Nanobody variants against the phycobilisome degradation protein NblA

The site on cyanobacterial NblA posed a problem of mixed chemistry. Its helices exposed leucine, phenylalanine and methionine side chains among charged and polar ones, so a binder had to cover a greasy surface without stranding the polar groups around it. None of these binders was made or assayed, and all structures and binding effects were computed.

Target sequence: MILIRDLVQKVLQAGYLSLEAEEQLRNLLQTKYDSEDLNAFMNLQQAAMSGFVKQQSREIRVKSQ

Starting nanobody: QVQLVESGGGLVQPGGSLRLSCAASGFTFGQNWINWVRQPPGKGLEWVSGIELNFGVKTYADSVEGRFTIIRDNDKKMVYLQMTSLKTEDTAVYYCARYPTPLLADDFDHEGQGTQVTVSS

Co-folded model of the target and the binder:
Amino acid sequence: MILIRDLVQKVLQAGYLSLEAEEQLRNLLQTKYDSEDLNAFMNLQQAAMSGFVKQQSREIRVKSQ
Amino acid sequence: QVQLVESGGGLVQPGGSLRLSCAASGFTFGQNWINWVRQPPGKGLEWVSGIELNFGVKTYADSVEGRFTIIRDNDKKMVYLQMTSLKTEDTAVYYCARYPTPLLADDFDHEGQGTQVTVSS
Repeated sequence: MILIRDLVQKVLQAGYLSLEAEEQLRNLLQTKYDSEDLNAFMNLQQAAMSGFVKQQSREIRVKSQ
Repeated sequence: QVQLVESGGGLVQPGGSLRLSCAASGFTFGQNWINWVRQPPGKGLEWVSGIELNFGVKTYADSVEGRFTIIRDNDKKMVYLQMTSLKTEDTAVYYCARYPTPLLADDFDHEGQGTQVTVSS
């Protein structure tokens, strides 16, 4: 099982958050994560908001049900 | 059923302060995220602030950082938004919403009717 911090590191290095990685993050955030993993996620969120990381979901603009 | 009820809005002058309340029910409070979003007149939804309820980690939009404080009370299942140094551009209907984060949501989802904040001289 991958940790949030490991997934975030890979996404930050790639500069791209795929649909698959986004779903993995949703699932991991429903588990009992620690503060280091939460901090890693918060860094990814800031990077995406600043434009450093591109999101596949934002490019497709697929509406939810 | 999940329910989020906003209150505490009103009319204030620029530079004024206001505290919004978000009463939450129908879900496990401490395993969730609560966010404030707002809709200015004639515009779309804008994310304002969020809090991760397990560790209490807070985030803010650049436009409100330093002026707004998000606060949790896990015992009362309440989240507050303490607003200070209010500007006319803060005028909006404010909603609280449950979802993991702005990063992981396609659209901001809200459950209540919101609370109107009007900043005018």

Numbering ran sequentially along each chain, without an antibody scheme. All swaps were made in the binder, always on the best design so far, called the incumbent.

1. Trp33Tyr/Phe55Ala/Leu103Phe changed three hydrophobic residues. Trp33 had touched target Leu38, Phe41 and Met42; Phe55, target Tyr33 through Ser35 and Leu38; and Leu103, target Leu17, Phe41, Leu44, Gln45 and Gln55. The set was predicted to underperform the incumbent. No reliable pose emerged, so the cause stayed open.

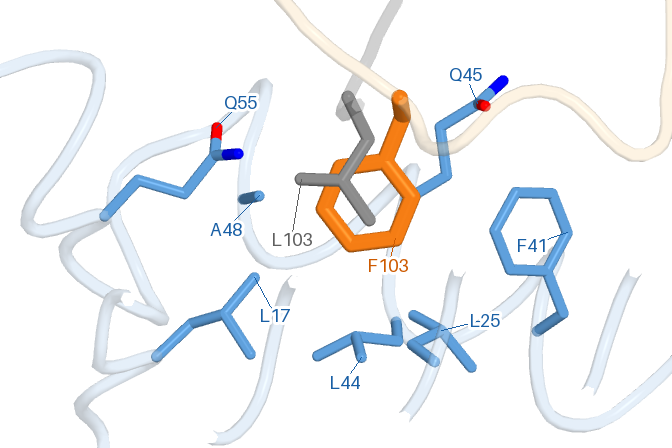
Leu103Phe near target Leu17, Phe41 and Leu44, with the old side chain gray, the new one orange and target residues blue. Here and below, any dashes link polar atoms that lie close in one sampled model; the description keeps to bonds found in a majority of the models.

2. Thr59Lys/Leu103Thr replaced a threonine resting on target Met42 and the leucine beside target Phe41 and Leu44. The computed effect was unfavorable. The binder could not be placed with confidence, but a shorter, more polar residue at 103 would plausibly cover that patch poorly.

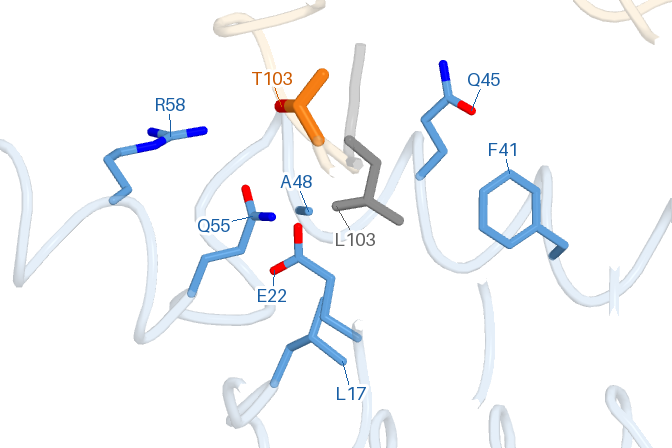
Leu103Thr near target Leu17, Phe41 and Gln45.

3. Glu52Asp/Leu103Arg altered the same leucine and a glutamate that hydrogen-bonded to target Tyr33 and touched target Leu38. With these swaps, the binder was expected to bind less avidly. Its pose was uncertain. Aspartate may have fallen short of the tyrosine, or arginine may have brought charge into nonpolar surroundings.

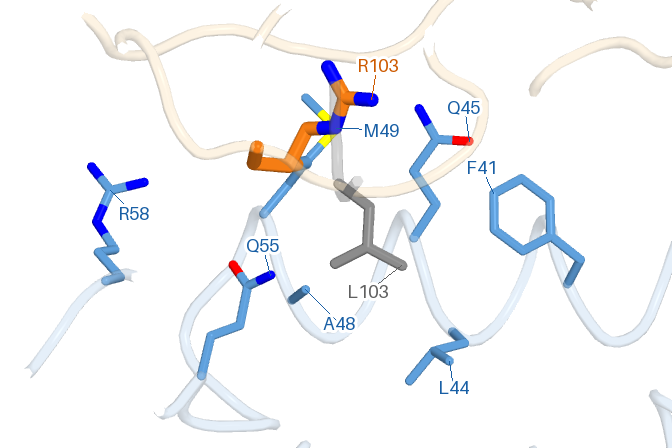
Leu103Arg near target Phe41, Leu44 and Arg58.

4. Phe55His/Thr101Ala changed the ring lying along target Tyr33 through Ser35 and a threonine that touched target Phe41 and hydrogen-bonded to target Gln45. The pair tended to leave predicted binding alone and was not kept. His55 retained the ring's contacts except target Asp34, and Ala101 still met Phe41, suggesting that the threonine's hydrogen bond was dispensable.

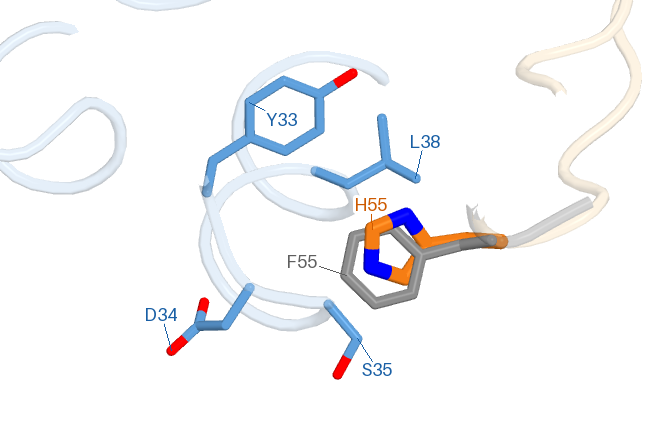
Phe55His beside target Tyr33, Asp34, Ser35 and Leu38.

5. Glu52Asp/Asp106Leu shortened the partner of target Tyr33 and removed a negative charge close to target Glu22. Together the swaps weakened the modelled interaction. No dependable structure resulted; any relief of repulsion was apparently outweighed.

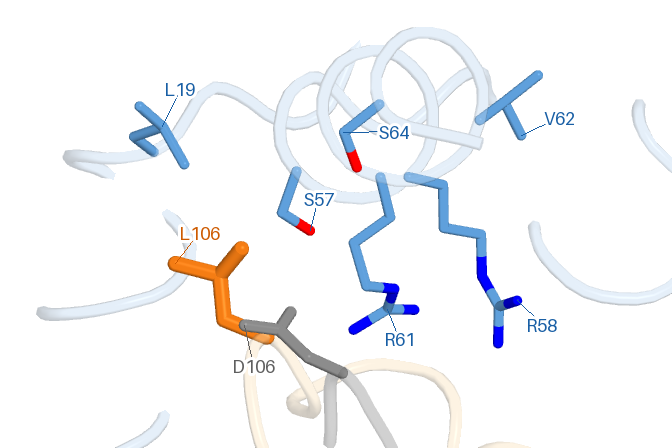
Asp106Leu near target Ser57, Arg58 and Arg61.

6. Glu52Ile/Leu103Met removed the carboxylate bonded to target Tyr33 and exchanged the leucine at target Phe41 for a more flexible chain. Predicted binding went down. The geometry was unresolved, though isoleucine's side chain could not have supplied the hydrogen bond.

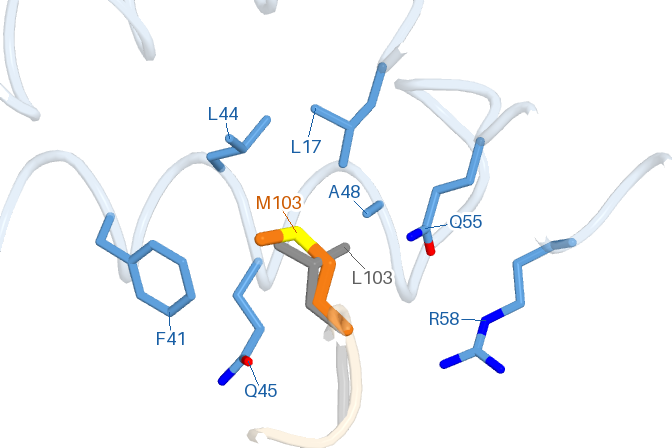
Leu103Met near target Leu17, Phe41 and Leu44.

7. Trp33Phe/Pro102Tyr/Leu104Phe replaced the tryptophan on target Leu38, Phe41 and Met42, a proline with a backbone hydrogen bond to target Arg58, and a leucine on target Glu22, Leu25, Arg26 and Phe41. The set was predicted to outperform the incumbent and took its place. Both new phenylalanines reached target Leu29, while Tyr102 lay across target Gln45, Ala48, Met49 and Arg58. Binder Asp107 gained a salt bridge to target Arg26, although Leu103 lost some packing. Broader aromatic coverage probably helped, but no single swap could be credited.

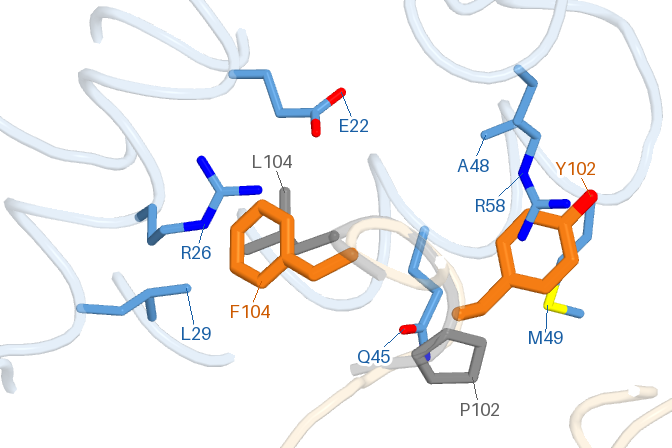
Leu104Phe and Pro102Tyr among target Arg26, Leu29, Ala48 and Met49.

8. Glu52Ile/Thr101Met changed the glutamate at target Tyr33 and the threonine against target Phe41. The computed effect was strongly unfavorable, and no trustworthy pose was found. Loss of the hydrogen bond and crowding by methionine were both possible causes.

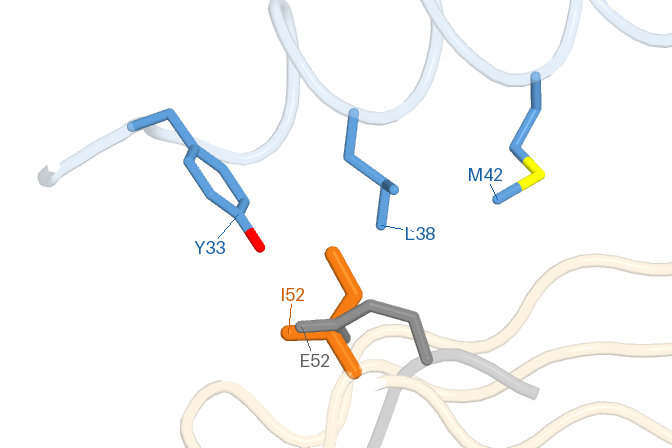
Glu52Ile beside target Tyr33, Leu38 and Met42.

9. Thr59Ile/Tyr102Phe removed hydroxyls from a threonine contacting target Met42 and Gln45 and from the ring over target Ala48 and Met49. The variant was expected to bind much as before, so the incumbent stayed. Ile59 shifted to target Gln45, Gln46 and Met49. Phe102 kept most of the tyrosine's contacts, suggesting that the ring mattered more than its hydroxyl.

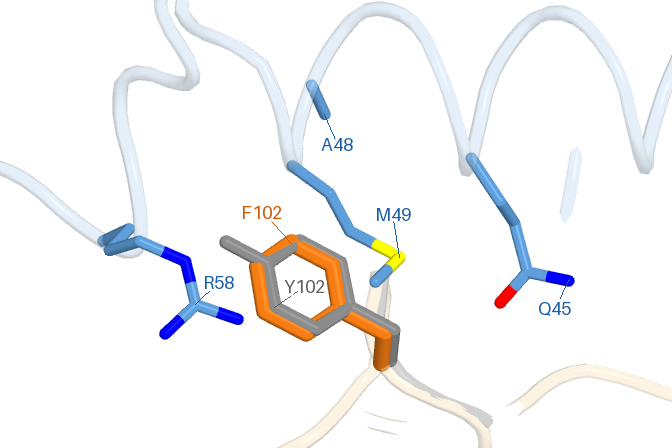
Tyr102Phe beside target Gln45, Ala48, Met49 and Arg58.

10. Thr101Gly/Phe104Trp removed a side chain touching target Phe41 and enlarged the ring at target Leu25 and Leu29. The pair improved predicted binding and was carried forward. Trp104 added a hydrogen bond to target Glu22, while Gly101 only grazed target Gln45. Binder Pro100 settled onto target Leu29 and Phe41 as Leu103 left target Phe41, Leu44 and Gln45. Either the new bond or a loop freed by glycine could have contributed.

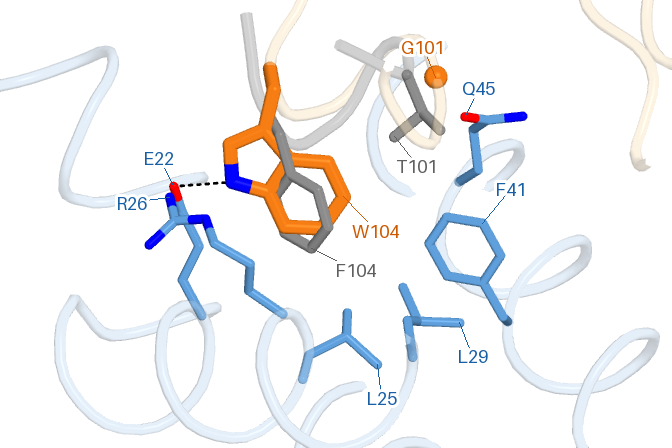
Phe104Trp and Thr101Gly among target Glu22, Leu29, Phe41 and Gln45.

11. Glu52Tyr/Leu103Tyr replaced the partner of target Tyr33 and the leucine then resting on target Leu17 and Gln55. These swaps greatly weakened the modelled interaction. No convincing pose remained, perhaps because one or both rings were too bulky.

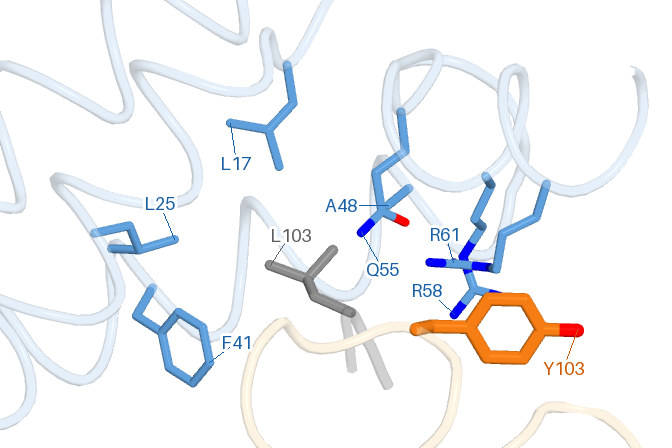
Leu103Tyr, overlaid on the incumbent's pose, near target Leu17, Phe41 and Gln55.

12. Gln31Phe/Trp104Phe replaced a glutamine that touched target Tyr33 and bonded to the backbone of target Thr31, along with the indole bonded to target Glu22. Predicted binding went up sharply, making this the incumbent. Phe31 found no lasting contact, but binder Asn32 now bonded to the backbone of target Leu29 and touched target Tyr33. Phe104 kept the indole's packing partners and Leu103 regained target Phe41, while salt bridges to target Arg58 and Arg61 disappeared. The loops may have seated better, though the contacts did not explain so large a gain.

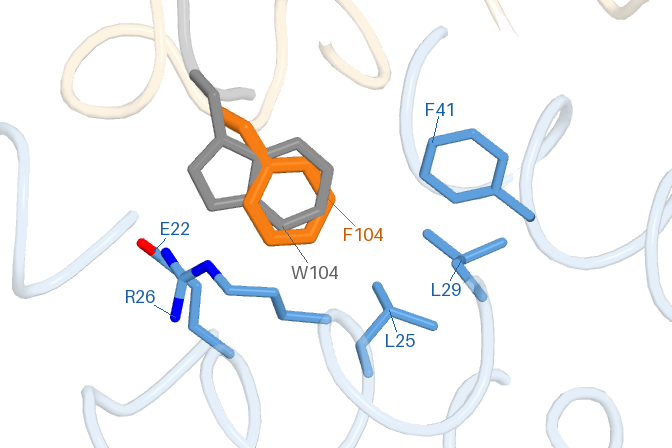
Trp104Phe among target Glu22, Leu25, Arg26, Leu29 and Phe41.

13. Tyr102Phe/Phe104Tyr took a hydroxyl from the ring over target Met49 and added one to the ring against target Leu25, Leu29 and Phe41. The set was predicted to fall far below the incumbent. Tyr104 made no stable contact, and Phe102 slid toward target Leu17 and Phe41. Since Phe102 had been tolerated in round 9, on an earlier background, the likelier cause was the cost of burying a hydroxyl at 104.

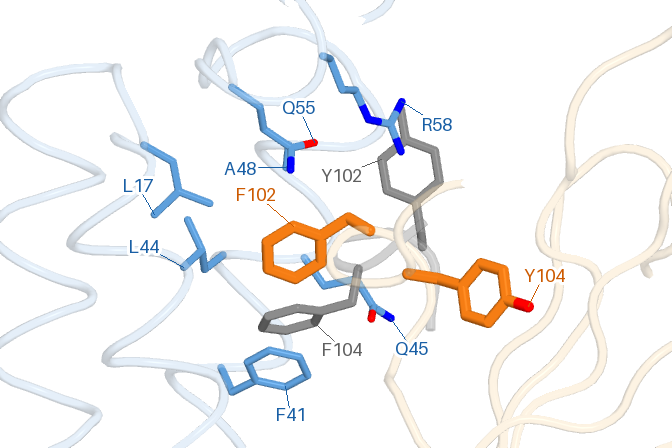
Tyr102Phe and Phe104Tyr with target Leu17, Phe41, Gln45 and Gln55.

14. Val57Gln/Leu103Asn put amides in place of a valine on target Leu38 and Met42 and the leucine among target Leu17, Phe41 and Leu44. The computed effect was highly unfavorable. Gln57 traded Met42 for a hydrogen bond to target Asn39, and Asn103 merely brushed target Glu22 and Phe41. Lost hydrophobic packing was the probable reason.

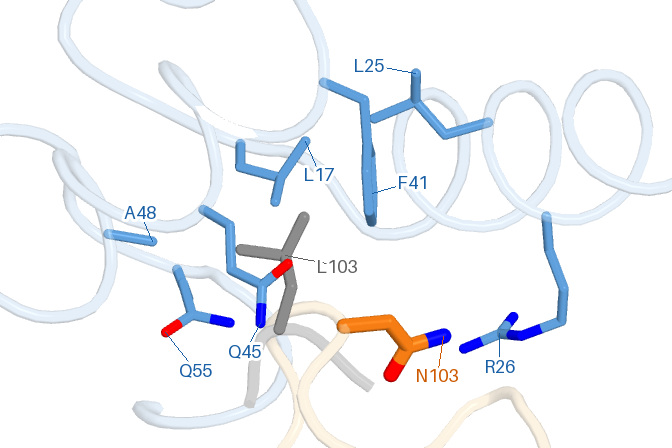
Leu103Asn near target Leu17, Phe41 and Gln55.

15. Tyr102Arg/Asp107Glu changed the ring spanning target Gln45, Ala48, Met49 and Arg58 and lengthened the acid paired with target Arg26. The binder was expected to bind far less avidly. Glu107 preserved the salt bridge, but Arg102 kept only Met49 and a backbone bond to Gln45. Lost ring packing and repulsion from target Arg58 may both have counted.

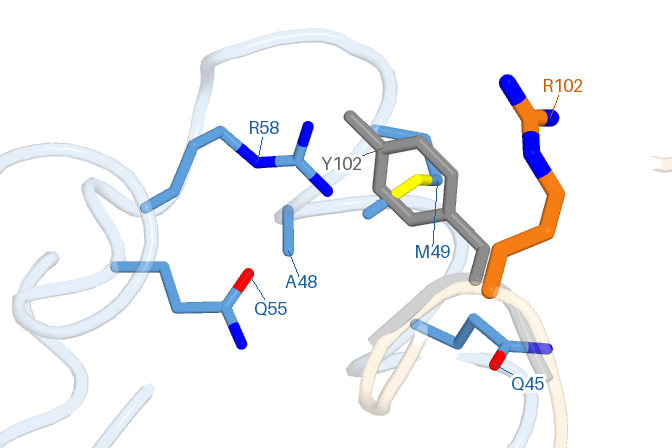
Tyr102Arg near target Gln45, Met49 and Arg58.

16. Glu52Ile/Tyr102Asp removed the acid at target Tyr33 and put one in place of the ring over target Ala48 and Met49. The pair worsened predicted binding severely. The pose was indeterminate, but neither replacement seemed able to do its predecessor's job.

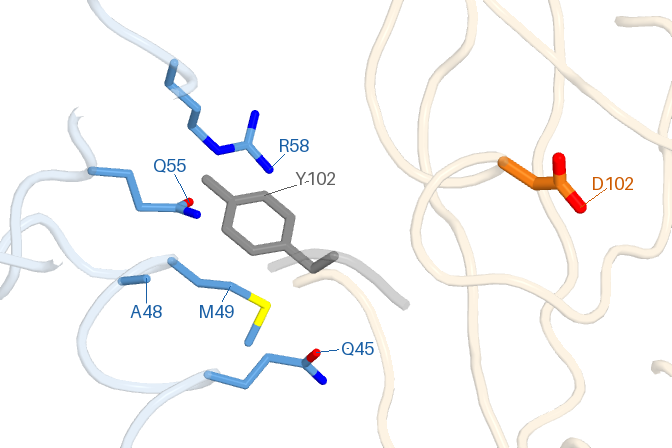
Tyr102Asp, overlaid on the incumbent's pose, near target Ala48, Met49 and Arg58.

17. Val57Met/Gly101Ser/Phe104Val changed the valine on target Leu38 and Met42, the glycine near target Gln45, and the ring among target Leu25, Leu29 and Phe41. The swaps weakened the modelled interaction greatly. Met57 kept the valine's partners, and Ser101 touched Phe41 and bonded to Gln45. Val104 packed against only Leu25, and salt bridges to target Arg26 and Arg61 were lost. An underfilled site at 104 was the most plausible explanation.

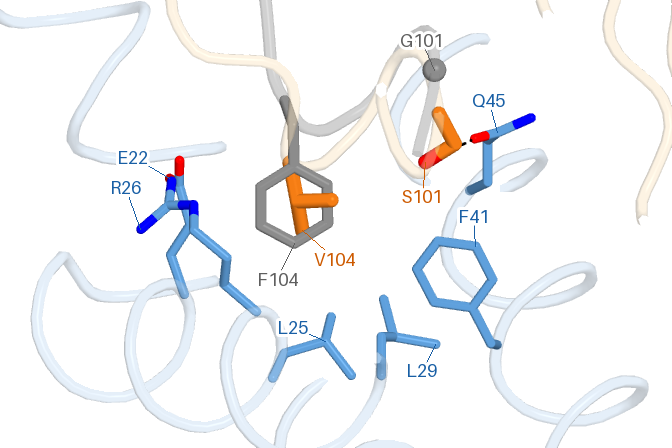
Phe104Val and Gly101Ser among target Leu25, Leu29, Phe41 and Gln45.

The best design came from round 12 and carried Gln31Phe/Trp33Phe/Thr101Gly/Pro102Tyr/Leu104Phe. It was predicted to bind far better than the start, with a confidently modelled interface.

Final sequence: QVQLVESGGGLVQPGGSLRLSCAASGFTFGFNFINWVRQPPGKGLEWVSGIELNFGVKTYADSVEGRFTIIRDNDKKMVYLQMTSLKTEDTAVYYCARYPGYLFADDFDHEGQGTQVTVSS

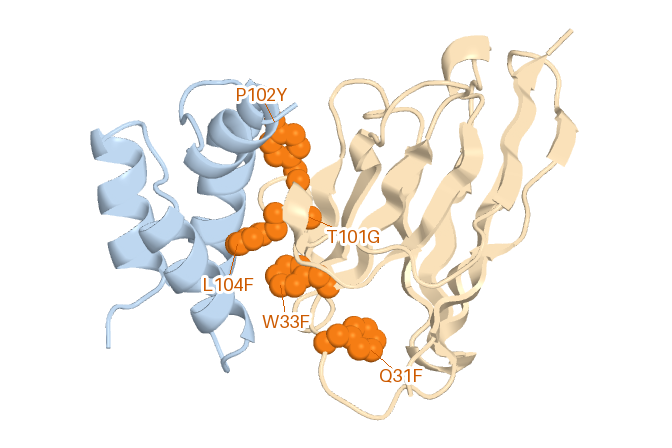
The final complex, with the target pale blue, the binder pale orange and side chains differing from the start as orange spheres.

The predictions favored a hydrophobic run at binder positions 102 to 104: an aromatic ring at 102 over target Ala48 and Met49, leucine at 103 against target Leu17, Phe41 and Leu44, and phenylalanine at 104 against target Leu25 and Leu29, where tryptophan also fitted. Glycine preceded this run in the best design. Binder Phe33, Phe55 and Val57 covered the area around target Leu38. On the polar side, binder Glu52 bonded to target Tyr33, and binder Asp106 and Asp107 paired with target Arg61 and Arg26, respectively.

The predictions disfavored every variant that replaced binder Glu52 or Leu103, put charge at 102, or put tyrosine or valine at 104. Because swaps always came in groups, these preferences remained inferences. Overall, the models favored close-fitting nonpolar side chains on the helices, with acids kept for the polar rim.